Engineer: The site on this DUF732 domain-containing protein from Mycobacteroides abscessus mixes methionines and a tyrosine with amides and charged groups. A binder has to cover the greasy parts without stranding polar groups away from water.

The target is: MIRSITAAVVLALAFSPKAFADALDDQFVEHLRSVGIKVADSHMLVGNTAKTVCQMSQMGYGRAILVGAVQQDYPEYSDQTAGRFVSVAINNYCPS

The starting 64-residue minibinder is: SSEKRFARLIWDIFKAKINSPTSTLPKKLEKFKERLSQMKDLSDEQKKKAQKALSMIEEKIESS

In silico complex, binder last:
Amino acid sequence: MIRSITAAVVLALAFSPKAFADALDDQFVEHLRSVGIKVADSHMLVGNTAKTVCQMSQMGYGRAILVGAVQQDYPEYSDQTAGRFVSVAINNYCPS
Amino acid sequence: SSEKRFARLIWDIFKAKINSPTSTLPKKLEKFKERLSQMKDLSDEQKKKAQKALSMIEEKIESS
Repeated sequence: MIRSITAAVVLALAFSPKAFADALDDQFVEHLRSVGIKVADSHMLVGNTAKTVCQMSQMGYGRAILVGAVQQDYPEYSDQTAGRFVSVAINNYCPS
Repeated sequence: SSEKRFARLIWDIFKAKINSPTSTLPKKLEKFKERLSQMKDLSDEQKKKAQKALSMIEEKIESS
């Protein structure tokens, strides 16, 4: 059943919550690299920063605050790079 | 700035919720509440945001 495929897709991607979470972080890092963002930190820590961006965004914080917050974790990111990070983080971790 | 300092508290709360082992959260929660109590002239909107963020940590502690 195609409706059951949503559950089956979850089963196929993650036999444990940890494996599913790791895959999401790996996918996020791949997305960052595809838009030219250098990722030198562990995939888990980068993903955790991105999840924090999503939580803050859902609280109503605007882009300028989120960019500055990302730059506290990654001070080497320019305003433009941190802005791209924010956009990718929201796209990958925020519920639609 | 005052808004930036408050946003930093909310950021730190969410980072702790996401990054920290649950066993460490009760002590961190107390420290976040202390930081919040030291902030003056918070708007009603800021108070609601702080209460929401703290409750998310409390919920995680209870569900562990």

How do they meet?

Analyst: All structures and binding effects here are computed, and would take experiments to confirm. On the binder's first helix, Ala7, Ile10, Trp11 and Phe14 cover a patch that includes target Met56, Met59, Tyr61 and Ile65. Binder Arg8, Lys15 and Asn19 pair with target Gln72, Asp73 and Asn48, respectively. From the third helix, binder Lys49 reaches the backbone of target Met59.

Engineer: Evaluate R8Q+N19Y: better binder, worse binder, or equivalent?

Analyst: A far worse binder, by prediction. In the starting design, Arg8 and Asn19 hydrogen-bond to target Gln72 and Asn48. Glutamine shortens one side chain and tyrosine enlarges the other, but the variant cannot be placed reliably, and neither substitution can be blamed alone.

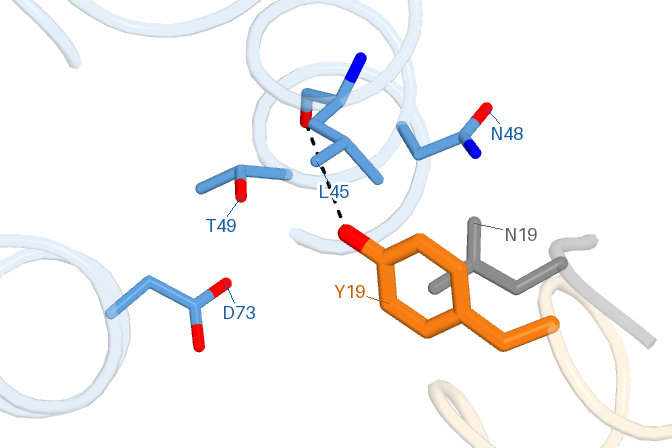
N19Y, with the old side chain gray, the new one orange, and target Leu45, Asn48, Thr49 and Asp73 blue. Only one of the repeated predictions is pictured each time, with dashes for its possible hydrogen bonds; the text counts only contacts that most of the models share.

Engineer: Give me a call on F14H: keep, cut, or indifferent?

Analyst: Cut; predicted binding worsens sharply. Binder Phe14 lies against target Gln55, Met56 and Met59. Histidine adds a hydrogen bond to Gln55 but leaves Met56, suggesting that a smaller, polar ring covers the methionines poorly.

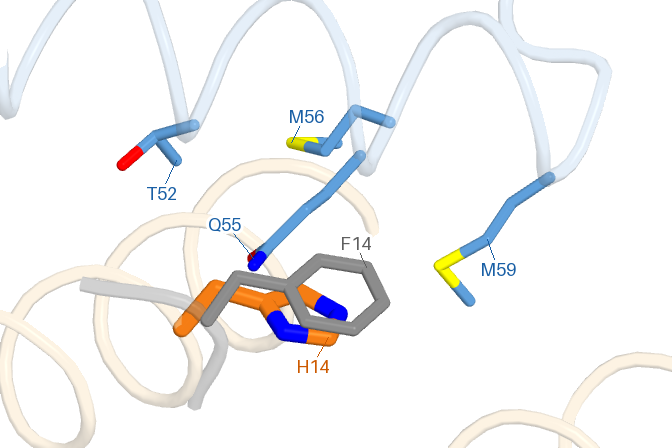
F14H beside target Thr52, Gln55, Met56 and Met59.

Engineer: Is the I18L variant worse at binding than the running best?

Analyst: No, it's predicted to be better, and replaces the start as the running best. Binder Ile18 touches target Asn48, Lys51 and Thr52, while leucine touches only Asn48. Elsewhere, binder Trp11 gains contact with target Val70 and a hydrogen bond to Asp73, and binder Lys4 meets target Ile65. Moving the side chain's branch away from the backbone may let the helix settle better.

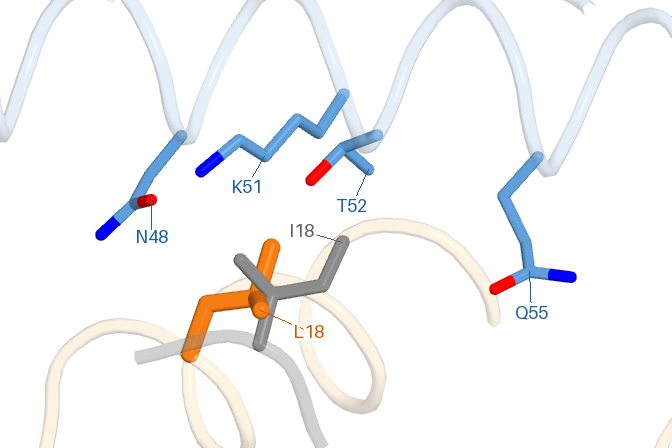
I18L beside target Asn48, Lys51, Thr52 and Gln55.

Engineer: Does F14R+K15R disrupt the binder's association with the target?

Analyst: Yes, modelled association is severely disrupted, with no dependable bound arrangement. Binder Phe14 covers target methionines, while Lys15 forms a salt bridge with target Asp73 and a hydrogen bond to Thr49. Putting charge against the methionines is a plausible cost, though either arginine could contribute.

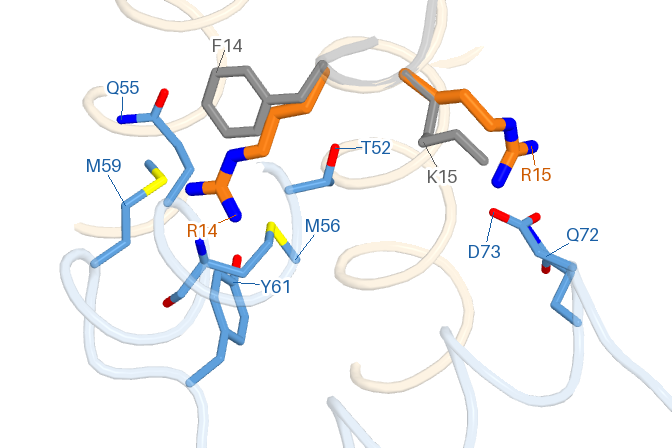
F14R+K15R overlaid on the earlier pose, near target Gln55, Met56, Met59 and Asp73.

Engineer: What's E3M+K49R likely to do to binding?

Analyst: Likely diminish it greatly. Binder Glu3 only grazes target Tyr61, whereas binder Lys49 rests against that ring and hydrogen-bonds to the backbone of target Met59. Arginine's broader tip might fit poorly, but the variant has no trustworthy placement and the two effects cannot be separated.

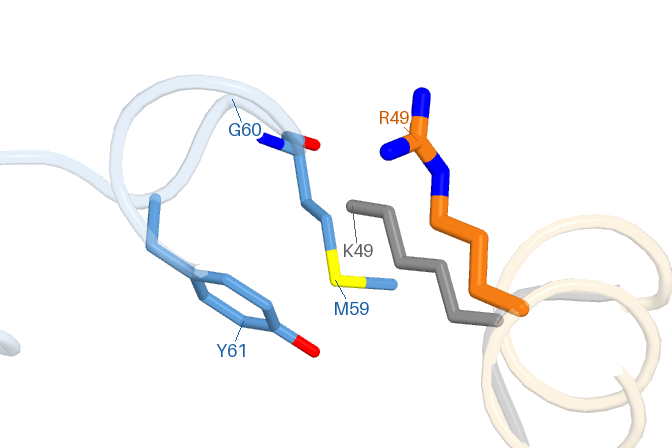
K49R overlaid on the earlier pose, near target Met59, Gly60 and Tyr61.

Engineer: Evaluate K4R+K15T: better, worse, or equivalent?

Analyst: A worse binder in the prediction. Binder Lys4 rests on target Ile65, while arginine only brushes it and Ala64. Binder Thr15 still touches target Thr52 but lacks lysine's links to Thr49 and Asp73, and binder Trp11 also loses Asp73. Weaker pairing with that acid may be the cost, although K15T is not isolated.

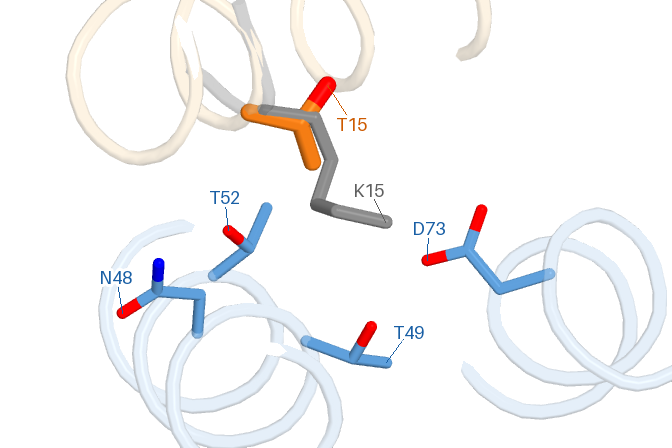
K15T beside target Asn48, Thr49, Thr52 and Asp73.

Engineer: Your call on N19F: keep, cut, or indifferent?

Analyst: Cut; computed binding is far worse. Binder Asn19 touches target Leu45 and hydrogen-bonds to Asn48. Phenylalanine leans on Asn48 but cannot make that bond, which may help position this end of the helix. Contacts also rearrange farther along, with binder Ile10 trading target Met56 for Tyr61.

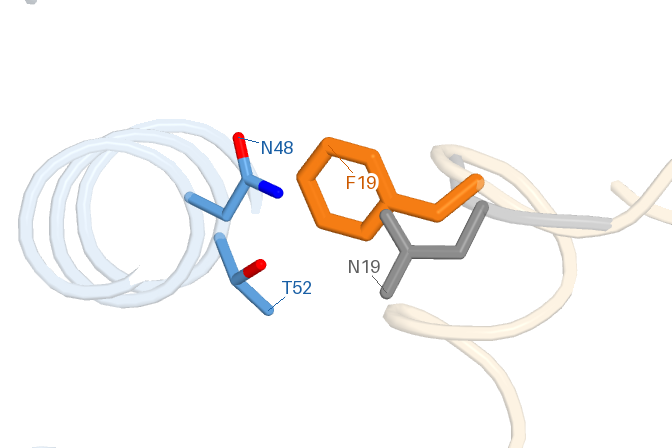
N19F near target Asn48 and Thr52, with the old binder overlaid on the new pose.

Engineer: Is the L18Q variant worse at binding than the running best?

Analyst: Yes, it's predicted to be far worse. Both side chains touch target Asn48, so the local contact doesn't explain it. Binder Trp11 loses its hydrogen bond to target Asp73, and binder Lys4 leaves target Ile65. Both contacts arrive with leucine, hinting that position 18 acts through the seating of the helix.

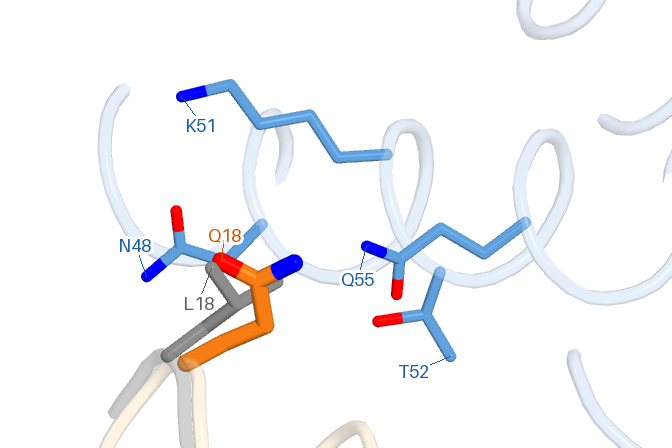
L18Q beside target Asn48, Lys51, Thr52 and Gln55.

Engineer: Does R8G+F14H disrupt association with the target?

Analyst: Yes, predicted association is badly disrupted. Glycine gives up binder Arg8's hydrogen bond to target Gln72, finds no lasting contact, and generally destabilizes helices. Binder His14 bonds to target Gln55 but misses both Met56 and Met59. Since F14H alone is very damaging in the starting design, glycine's share is unclear.

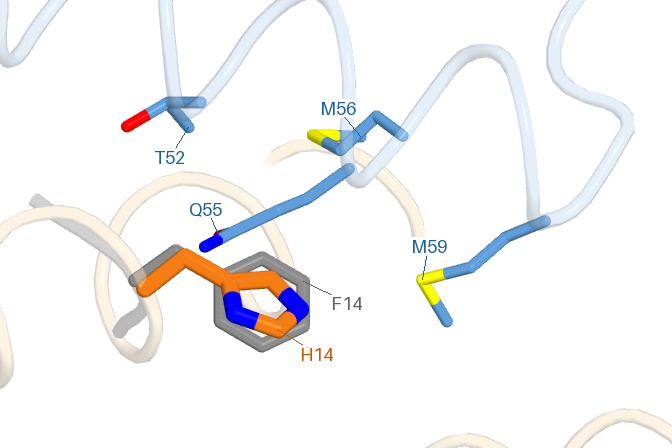
F14H with target Thr52, Gln55, Met56 and Met59.

Engineer: What's W11V+K15L likely to do to binding?

Analyst: Likely diminish it severely, and no convincing complex emerges. Binder Trp11 spans a surface including target Thr52, Met56, Ala69 and Val70, and both it and Lys15 make polar links to target Asp73. Neither valine nor leucine can pair with a carboxylate, which may account for the loss.

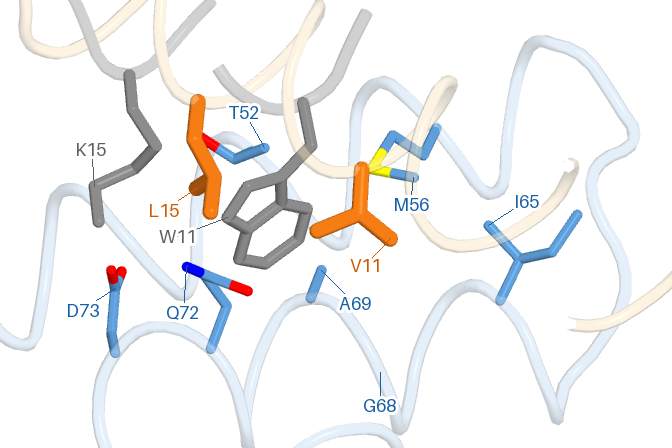
W11V+K15L near target Thr52, Met56, Ala69 and Asp73.

Engineer: Evaluate I10A: better binder, worse binder, or equivalent?

Analyst: A worse binder, as modelled. Binder Ile10 touches target Met56 and Met59, while alanine reaches only Met56. Binder Phe6 picks up target Tyr61, but that apparently fails to make up for thinner hydrophobic cover.

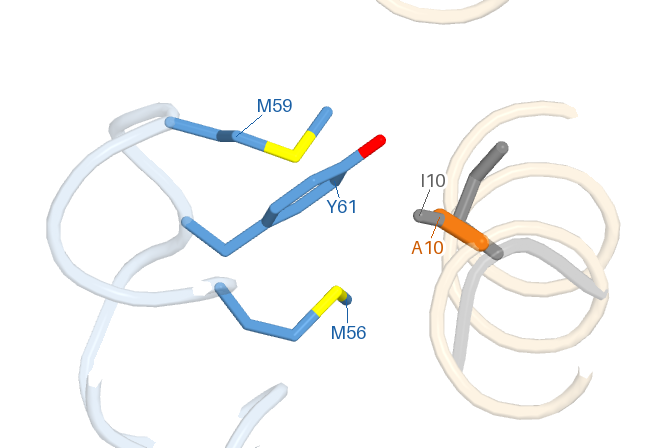
I10A beside target Met56, Met59 and Tyr61.

Engineer: Give me a call on F14H alone, now with binder Leu18 present.

Analyst: Cut; expected binding again falls steeply. Histidine retains phenylalanine's contacts with target Gln55 and Met59, this time without a hydrogen bond, and loses Met56. Every His14 variant loses that contact, which points to a need for a large nonpolar side chain here.

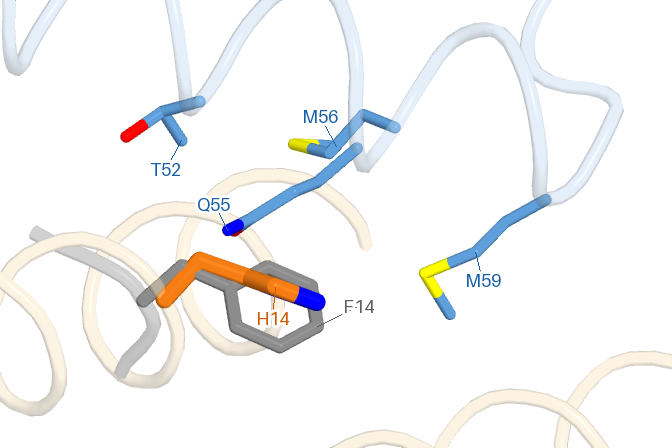
F14H among target Thr52, Gln55, Met56 and Met59.

Engineer: Is the A7V variant worse at binding than the running best?

Analyst: Yes, far worse by prediction. Binder Ala7 sits against target Tyr61, but valine meets Gly68 and Ala69 instead. Binder Ile10 loses target Met56, and binder Trp11 loses target Val70. Despite some new contacts, the added bulk seems to push the helix into a poorer fit.

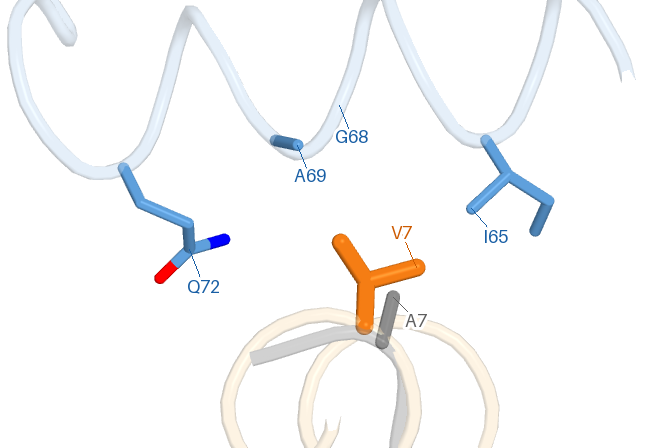
A7V near target Ile65, Gly68, Ala69 and Gln72, with the old binder overlaid on the new pose.

Engineer: Does E3T disrupt the binder's association with the target?

Analyst: Yes, computed association is strongly disrupted, leaving the binder's position uncertain. Binder Glu3 only skims target Tyr61, so the contacts don't explain so large an effect.

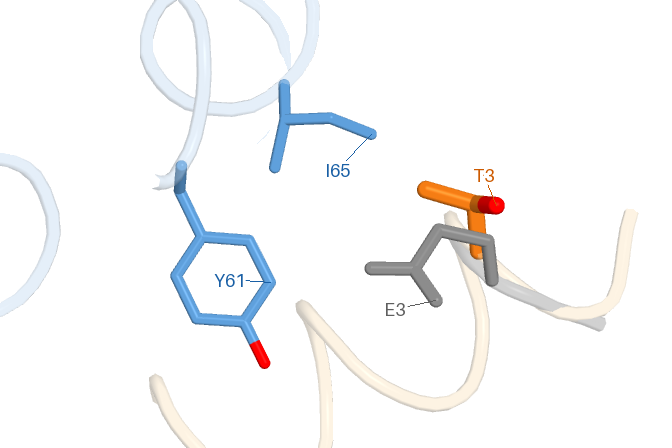
E3T overlaid on the earlier pose, near target Tyr61 and Ile65.

Engineer: What's E3S+K15S likely to do to binding?

Analyst: Likely diminish it greatly, with no reliable bound structure. Serine lacks the reach and charge that binder Lys15 brings to target Thr49 and Asp73. That may matter, but E3T shows that replacing the marginal binder Glu3 can be costly by itself.

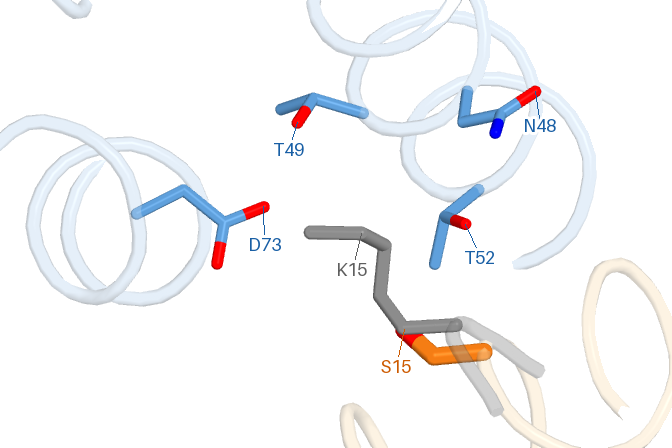
K15S beside target Asn48, Thr49, Thr52 and Asp73.

Engineer: Evaluate I10K+L18V: better, worse, or equivalent?

Analyst: A far worse binder is predicted, and its placement is unresolved. Lysine brings charge where binder Ile10 covers target Met56 and Met59. Valine, replacing leucine beside target Asn48, restores branching next to the backbone. Either could hurt.

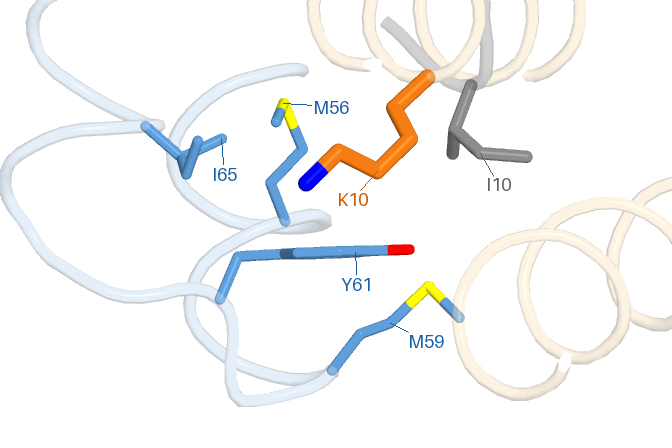
I10K beside target Met56, Met59, Tyr61 and Ile65.

Engineer: Give me a call on E3V+W11H: keep, cut, or indifferent?

Analyst: Keep; predicted binding improves, making this the running best. Binder Val3 brushes target Ala64 and Ile65 instead of Tyr61. Binder His11 gives up much of tryptophan's footprint, including target Met56, but lies against Ala69, Gln72 and Asp73 and preserves the hydrogen bond to Asp73.

The binder also shifts. Its Phe6 gains target Tyr61 and Ile65, and its Ala7 moves from Tyr61 to Ile65, which its Lys4 leaves. A smaller ring that still pairs with the acid may permit this seating, but neither substitution can take the credit alone.

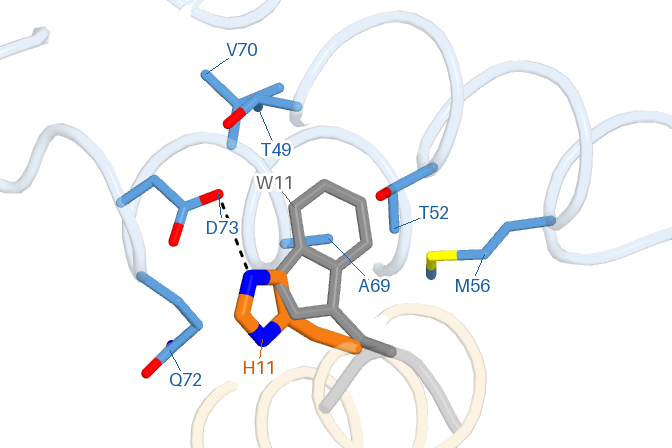
W11H near target Met56, Ala69, Gln72 and Asp73.

Engineer: Which design is best overall?

Analyst: The one carrying E3V+W11H+I18L, predicted to bind far better than the start, with a confidently modelled interface.

Its sequence is: SSVKRFARLIHDIFKAKLNSPTSTLPKKLEKFKERLSQMKDLSDEQKKKAQKALSMIEEKIESS

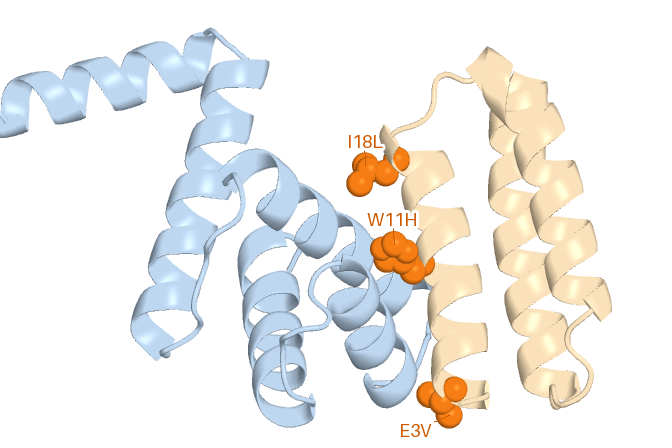
The whole final complex, with the target pale blue, the binder pale orange, and the E3V, W11H and I18L side chains as orange spheres.

Engineer: So what does this target want from a binder?

Analyst: The predictions favor a helix with a nonpolar centre. Binder Phe6, Ile10 and Phe14 together cover target Met56, Met59, Tyr61 and Ile65, while a small Ala7 fits against target Ile65 and Gly68.

Around that centre they favor polar partners: binder Lys4 for target Gln71, Arg8 for Gln72, and Asn19 for Asn48. Target Asp73 takes a hydrogen bond from binder position 11 and a salt bridge from Lys15, and binder Lys49 holds the target loop at Gly60 and Tyr61. Most of these roles rest on modelled contacts and paired substitutions, so they are less certain.

At binder position 18, the predictions prefer leucine to isoleucine or glutamine. They disfavor histidine at 14, alanine at 10, valine at 7, an aromatic ring at 19, and combinations that strip target Asp73 of partners. Binder position 3 needs caution despite its slight contact: threonine fares badly, and valine is supported only alongside His11.